# A minibinder at an arginine-bearing surface of an actinomycete protein

An arginine on one of the target's helices marked this site, offering both a positive charge and a long side chain to lean against. Around it lay other basic residues, small polar ones and a group of aromatic side chains. The target was a pyridoxamine 5'-phosphate oxidase N-terminal domain-containing protein from Actinomycetes, and the binder was a 76-residue miniprotein. Every structure and binding effect described here was computed by a predictive model, not measured.

Target sequence: MRETPEEIAGLQALLDASLAGSTAHLRSVYSDRTITAAQLASVLTGMCTLALSTVTAKGEPRISAVDGHFLHAEWYFGTARTAAKARHLAARPAASVAHLRGDDLGVFVHGTAAVVEPGSEGWPELLAYLRDFYGHDAFDWENEVVYYRLLPHWMTVYAPDLTKLI

Starting binder: MIYRYGKVTGPQRSYPKGDKTVYVVNAERNGVPYQVEVEVDTTDPEEIADDIDKKLEQVGIENIDALAIVEAIQAQ

The two are predicted to dock like this:
Amino acid sequence: MRETPEEIAGLQALLDASLAGSTAHLRSVYSDRTITAAQLASVLTGMCTLALSTVTAKGEPRISAVDGHFLHAEWYFGTARTAAKARHLAARPAASVAHLRGDDLGVFVHGTAAVVEPGSEGWPELLAYLRDFYGHDAFDWENEVVYYRLLPHWMTVYAPDLTKLI
Amino acid sequence: MIYRYGKVTGPQRSYPKGDKTVYVVNAERNGVPYQVEVEVDTTDPEEIADDIDKKLEQVGIENIDALAIVEAIQAQ
Repeated sequence: MRETPEEIAGLQALLDASLAGSTAHLRSVYSDRTITAAQLASVLTGMCTLALSTVTAKGEPRISAVDGHFLHAEWYFGTARTAAKARHLAARPAASVAHLRGDDLGVFVHGTAAVVEPGSEGWPELLAYLRDFYGHDAFDWENEVVYYRLLPHWMTVYAPDLTKLI
Repeated sequence: MIYRYGKVTGPQRSYPKGDKTVYVVNAERNGVPYQVEVEVDTTDPEEIADDIDKKLEQVGIENIDALAIVEAIQAQ
């Protein structure tokens, strides 16, 4: 799936704002060890496993793996409607994800998990993508699965050598 | 990542133990039965569900509707 120029510009602005608001130490860590939004979008193809952070009723962190799909310059992920992470996100939608490829890539996002409801404007395209990727009948996509769009407010990318990612 | 599912089997119940309550959950995964017990000092169903999830994860059972289990037991 190819992002529009507007989506790439929005992603680049997020990456830039996230670093600009960071400490001098964090900026120095990333100064020569990151990539552009356009480069990132070209790297995050297919299913990218995400470590997802959610918060329990008592405020305890939990981390779990979900299948991540980077579409329209944003992360999408899903789980069973009955999963603990779905319950956590319904009550407390603040969430973070990370995608890691050894020492070569780290993508870190803080944001809010918003449900993509069946019947919403974005659902038909997402459903078509999921059916193509997993198979039409892999899951009961409308009744047993819930899908999220992670709305980012902070995002950083660690990628010291782009040639290892292409 | 697609995790394995279990399913709820047999009776789900609770019993008092001193000033705590023990929730007993019967489940299975791939035909293998499991029983987990969770001692709690709260009546908040979401907190109890989180504790049940933690125990079930230790035996590889995920995506069970623990909140529905707790609410059904509390309604008995």

That arginine, the target's Arg87, began in salt bridges with the binder's Asp50 and Asp53. Each round made swaps in the baseline, the best binder so far.

## The first helix and the loop beyond it

Round 1 put tyrosine in place of Glu46 and valine in place of Asp51, both on the binder's first helix. Glu46 had rested against the target's Ala57 and Arg87 and formed a salt bridge with its Arg92, while Asp51 had grazed its Lys58. Predicted affinity fell. The binder shifted, and Tyr46 kept only the Arg87 contact. Losing the charge pair may have mattered, though neither swap was tested alone.

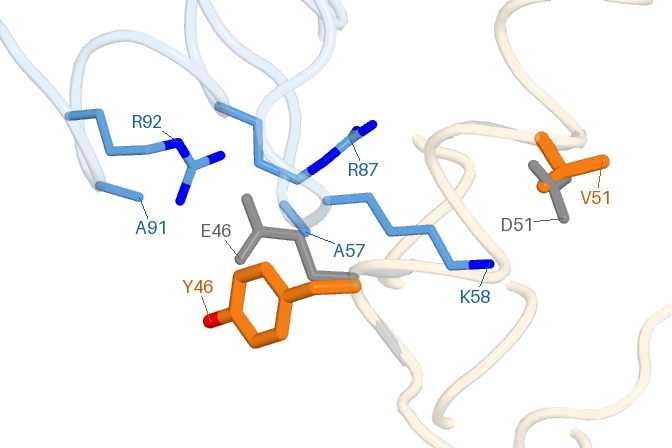
Tyrosine in place of Glu46 and valine in place of Asp51, with old side chains gray, new ones orange and target residues, including Lys58, Arg87 and Arg92, blue. In every panel, a dashed line is a polar contact in that particular model; the text follows the consensus of the predictions, so the two can differ.

Round 2 revisited those positions with lysine in place of Glu46 and alanine in place of Asp51. The modelled interaction got much weaker, and the binder could not be placed reliably. Removing two acids and adding a base plausibly suited this positive surface poorly.

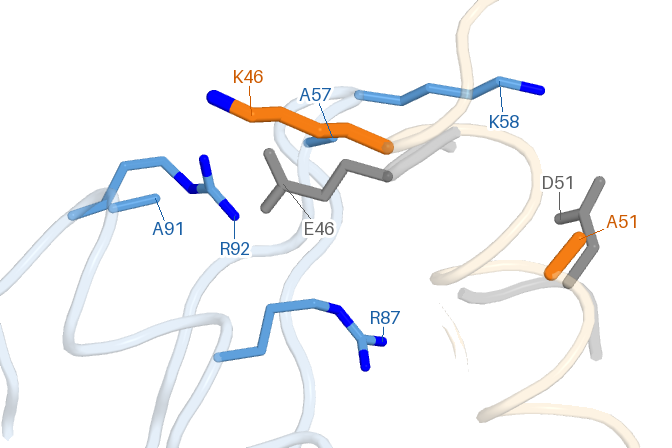
Lysine in place of Glu46 and alanine in place of Asp51, laid onto the earlier pose near target Lys58, Arg87 and Arg92.

Round 3 tried valine in place of Glu46 with threonine in place of Ile64, a loop residue that had brushed the target's Thr82. By the model, this variant was less likely to bind. Its placement was uncertain, so contacts could not explain why.

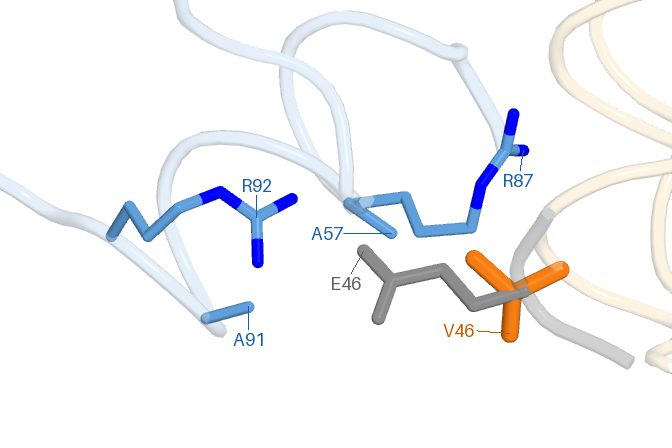
Valine in place of Glu46, with target Ala57, Arg87 and Arg92.

Round 4 brought threonine in place of Asn63 and arginine in place of Ala66. From the loop, Asn63 had touched the target's Ala80 and Ala83 and made a backbone hydrogen bond to its Thr82. Ala66, on the second helix, had just reached target Arg87. Predicted affinity fell sharply, leaving the starting design as the baseline. No dependable pose emerged, but repulsion between the two arginines was one possible cause.

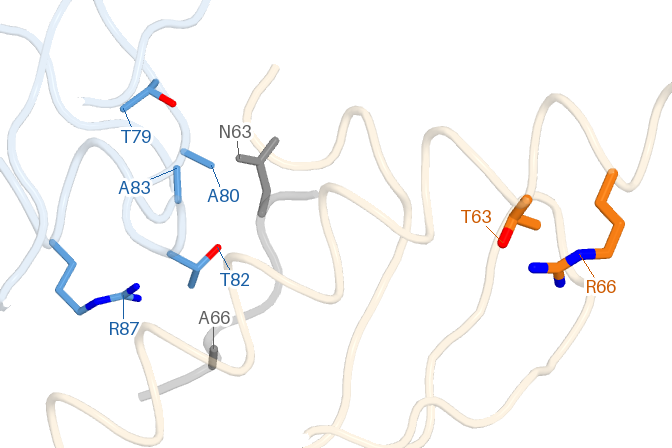
Threonine in place of Asn63 and arginine in place of Ala66, laid onto the earlier pose near target Ala80, Thr82 and Arg87.

## Around the target's Arg62 and the margins of the site

Round 5 placed aspartate in place of Lys54 and phenylalanine in place of Val59, both on the first helix. Lys54 had made glancing contact with the target's Arg62, and Val59 had no lasting partner. The modelled interaction got stronger, and both swaps entered the baseline. Asp54 formed a salt bridge with Arg62, whereas Phe59 found no consistent contact. Turning like charges into an attractive pair was the likeliest explanation, although a contribution from Phe59 could not be excluded.

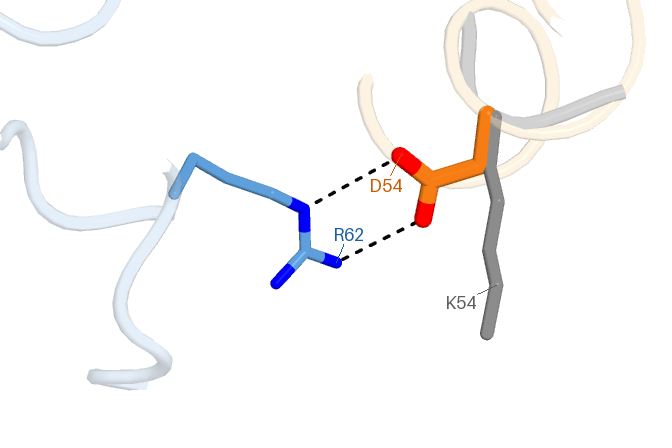
Aspartate in place of Lys54, beside target Arg62.

Round 6 introduced glutamine in place of Tyr5, in a loop, and lysine in place of Pro33, on the third strand. Neither old residue had held on to the target. Predicted affinity stayed about level, and the baseline was kept. The new residues also stayed off the interface, consistent with that result.

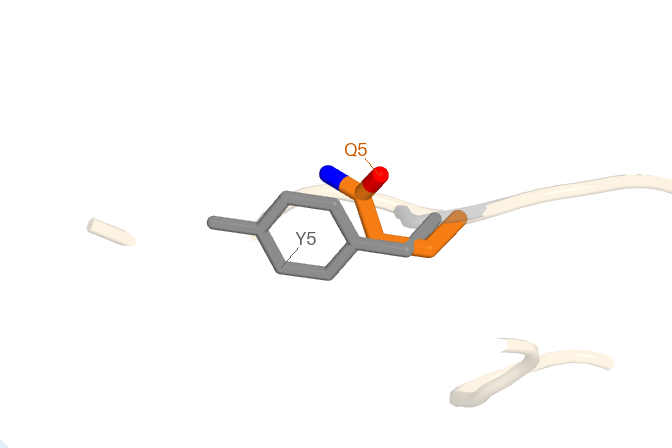
Glutamine in place of Tyr5, with no target residue near enough to draw.

## The aromatic patch and the surroundings of the target's Arg87

Round 7 combined leucine in place of Ile2 with serine in place of Asp53. Near the binder's amino terminus, Ile2 had lain against the target's Thr79, Phe139 and Val145. Asp53, on the first helix, had touched target Ala84 and paired with Arg87. Predicted affinity rose, and both swaps were carried forward.

Leu2 nestled among the target's Gly78, Phe139, Trp141, Val145 and Tyr147, while Ser53 and the backbone of binder Ala49 hydrogen-bonded to Arg87. Binder Tyr3 met target Thr79, and binder Glu62 formed a salt bridge with target Lys85, though Asn63 left target Ala80 and Ala83. Leucine branches farther from the backbone than isoleucine and may have fitted the aromatic patch better, but the two swaps' effects could not be separated.

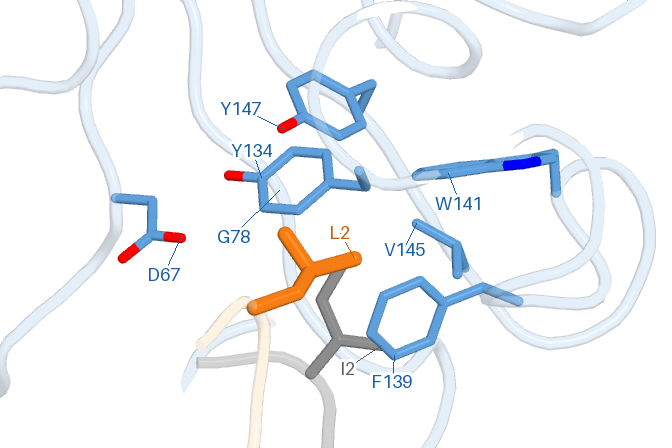
Leucine in place of Ile2, among target Phe139, Trp141, Val145 and Tyr147.

Round 8 tested phenylalanine in place of Tyr5 and serine in place of Ala66, residues that had now only skimmed the target's Phe139 and Arg87, respectively. The model made this design far less likely to bind. It gave no trustworthy pose, and such faint original contacts did not explain so large a loss.

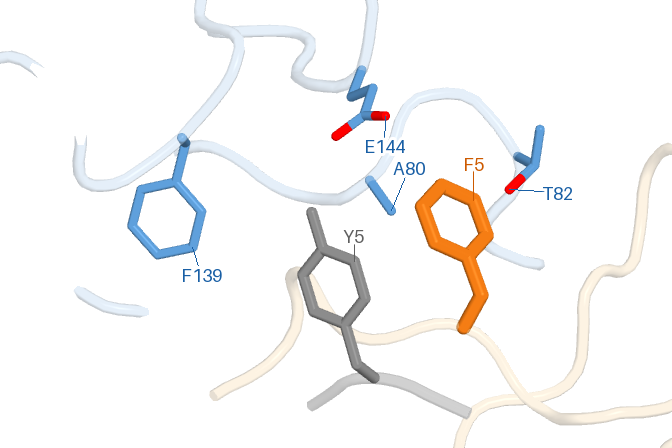
Phenylalanine in place of Tyr5, with target Ala80, Thr82, Phe139 and Glu144.

Round 9 used lysine in place of Glu46 and asparagine in place of Ala49. In this baseline Glu46 had scarcely reached target Ala57, while Ala49 had made its backbone hydrogen bond to Arg87. The modelled interaction became far weaker, with no settled placement. Added positive charge or crowding near Arg87 could have been responsible.

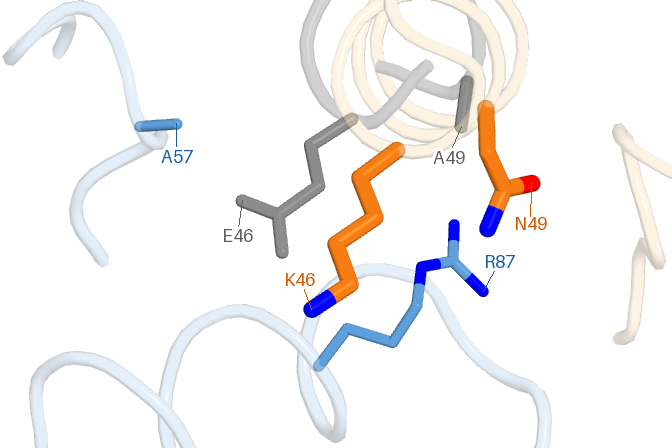
Lysine in place of Glu46 and asparagine in place of Ala49, near target Ala57 and Arg87.

Round 10 put aspartate in place of Asn63 and valine in place of Ile64. The former had bonded to target Thr82 through the backbone, and the latter had lightly touched it. Predicted affinity fell. Both contacts survived, leaving the decline unexplained.

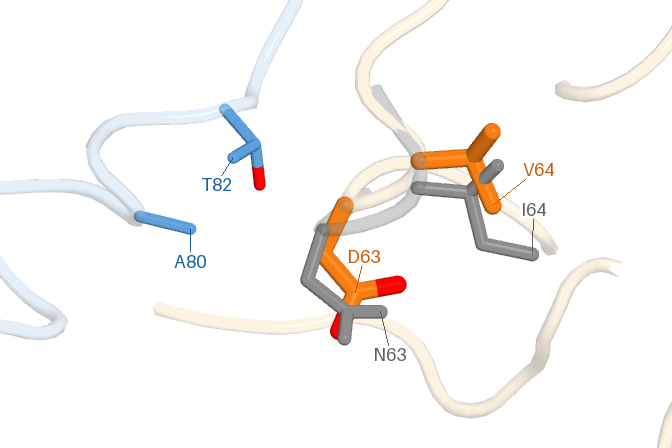
Aspartate in place of Asn63 and valine in place of Ile64, near target Ala80 and Thr82.

Round 11 paired alanine in place of Glu47 with glutamate in place of Asp50, both on the first helix. Glu47 had leaned on target Lys58. Besides its bridge to Arg87, Asp50 had touched the target's Thr56 and hydrogen-bonded to its His88 and the backbone of its Ala57. Binding became much less likely, by the model.

Glu50 kept the other partners but lost the Ala57 bond. Ala47 hardly reached Lys58, and the bond from Ala49 to Arg87 disappeared. Glutamate's extra methylene may have preserved the charge while spoiling the geometry, although the loss at Lys58 could also have counted.

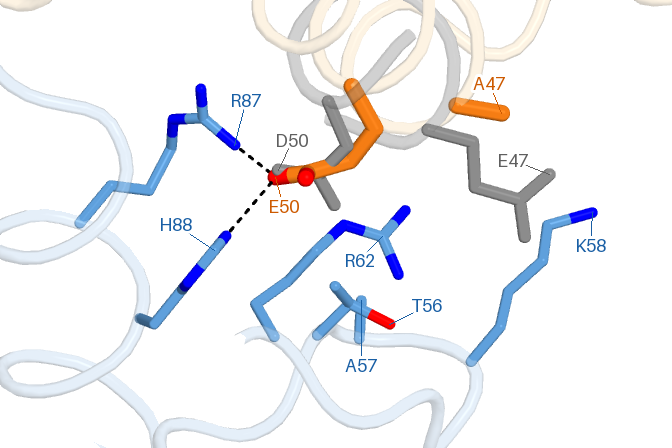
Glutamate in place of Asp50 and alanine in place of Glu47, with target Ala57, Lys58, Arg87 and His88.

Round 12 tried proline in place of Leu2, the occupant of the aromatic patch, and glutamine in place of Ala49, the backbone partner of Arg87. A steep fall in predicted affinity followed. The binder moved, Pro2 made no lasting contact, and Gln49 lay against Arg87 without the hydrogen bond. Binder Tyr3 lost target Thr79 and Phe139, and the bridge from Glu62 to target Lys85 broke. Proline's short, rigid ring probably could not fill leucine's space, and the bulkier glutamine may have added to the shift.

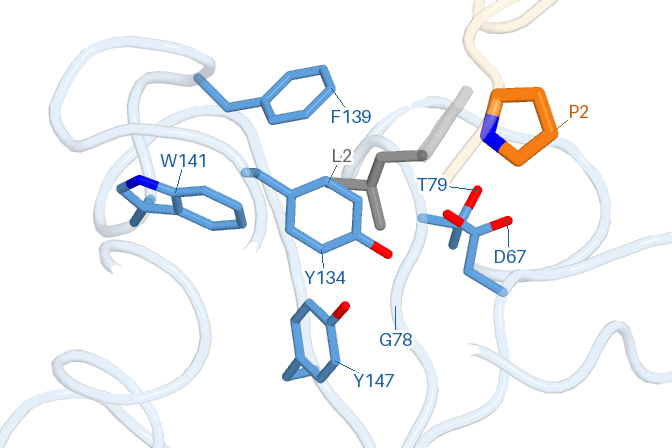
Proline in place of Leu2, with target Tyr134, Phe139, Trp141 and Tyr147.

Round 13 brought glutamine in place of Tyr5, which had grazed target Phe139, and threonine in place of Glu37, a third-strand residue without a regular target partner. The modelled interaction strengthened, and this became the baseline. Contacts at the swapped positions were unchanged, but Leu2 now also reached target Tyr134. The benefit may therefore have been indirect. Gln5 had given no clear gain with a different partner and baseline in round 6, so the credit remained uncertain.

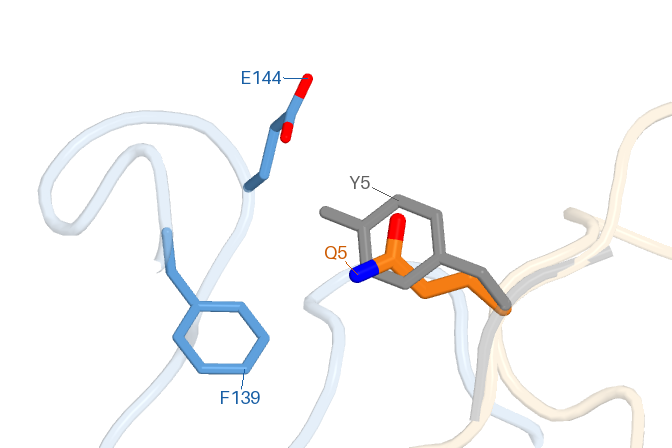
Glutamine in place of Tyr5, near target Phe139 and Glu144.

Round 14 introduced arginine in place of Leu2, in the aromatic patch, and asparagine in place of Asp54, the partner of target Arg62. Predicted affinity dropped a long way. Arg2 did not hold the patch and Asn54 merely brushed Arg62, although binder Met1 gained a backbone hydrogen bond to target Asp67. Burying a charge among hydrophobic groups is costly, and a neutral amide cannot form a salt bridge, so either swap could have hurt.

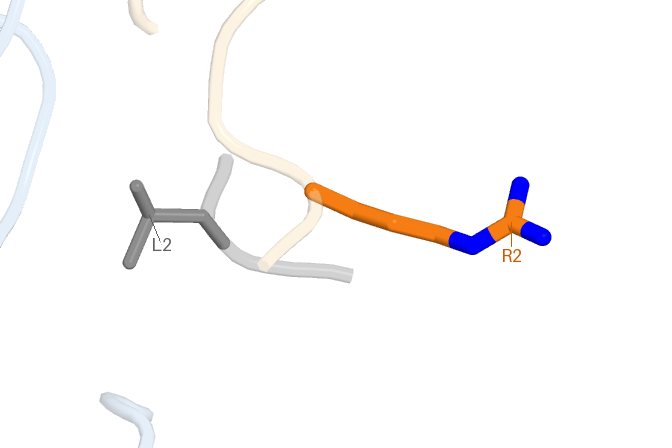
Arginine in place of Leu2, with the old binder laid onto the new pose and no target residue close enough to draw.

## The polar site by the target's Ala57 and His88

Round 15 tested serine in place of Asp50, which had engaged the target's Thr56, Ala57, Arg87 and His88, and asparagine in place of Asp65, a loop residue against target Thr82. The modelled interaction weakened greatly. Ser50 retained only a slight touch on Arg87. Among other rearrangements, binder Ala49 and Leu67 lost Arg87, Glu47 lost target Lys58, and binder Arg4 came near the like charge of target Lys85. Serine was probably too short, and lacked the charge, to replace aspartate, though the swap at position 65 also removed an acid.

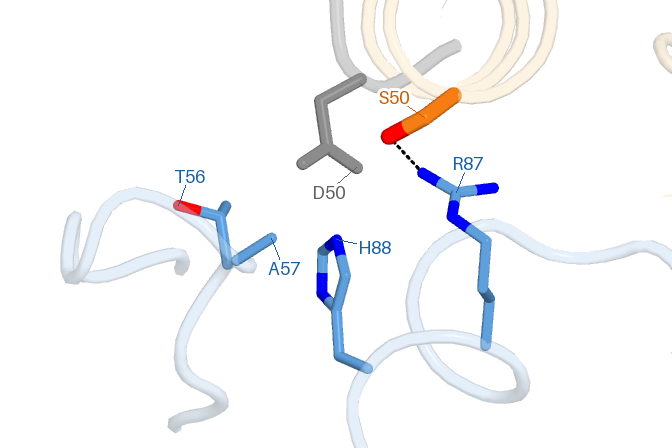
Serine in place of Asp50, with target Thr56, Ala57, Arg87 and His88.

Round 16 put glutamate in place of Asp50, within that same network, and valine in place of Ala66, at the fringe of Arg87. By the model, the variant was far less likely to bind. Val66 had no persistent contact. As in round 11, the bonds from position 50 to target Ala57 and from Ala49 to Arg87 vanished. The repetition suggested that side-chain length mattered, although glutamate was never tested alone.

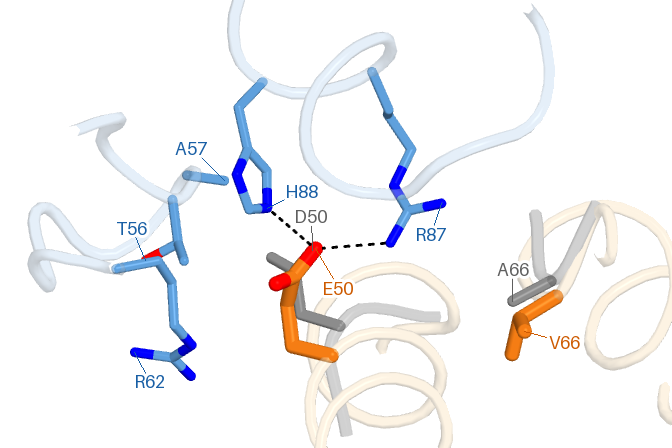
Glutamate in place of Asp50 and valine in place of Ala66, with target Thr56, Ala57, Arg87 and His88.

## The whole interface

The best design came from round 13, with a confidently modelled interface and predicted affinity far above the start. It carried Leu2, Gln5, Thr37, Ser53, Asp54 and Phe59.

Final binder: MLYRQGKVTGPQRSYPKGDKTVYVVNAERNGVPYQVTVEVDTTDPEEIADDISDKLEQFGIENIDALAIVEAIQAQ

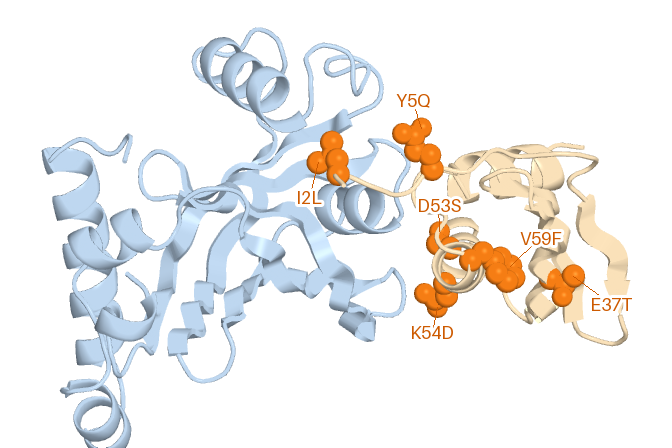
The final complex, with the target pale blue, the binder pale orange and side chains that differ from the start as orange spheres.

The predictions favored a hydrophobic anchor combined with an acidic helix face. On the binder, that meant leucine at position 2 for the aromatic patch, a short aspartate at 50 for the target's Ala57, Arg87 and His88, and aspartate at 54 for its Arg62. Small residues at binder positions 49 and 53 hydrogen-bonded to Arg87, with support from Tyr3, Glu47, Leu67 and the loop bearing Glu62, Asn63 and Asp65.

Because swaps came in pairs, the warnings remained inferences. The predictions disfavored designs with proline or arginine at binder position 2, a longer or neutral residue at 50, a neutral amide at 54, larger residues at 49 or 66, or replacements for Glu46, Asn63 or Ile64.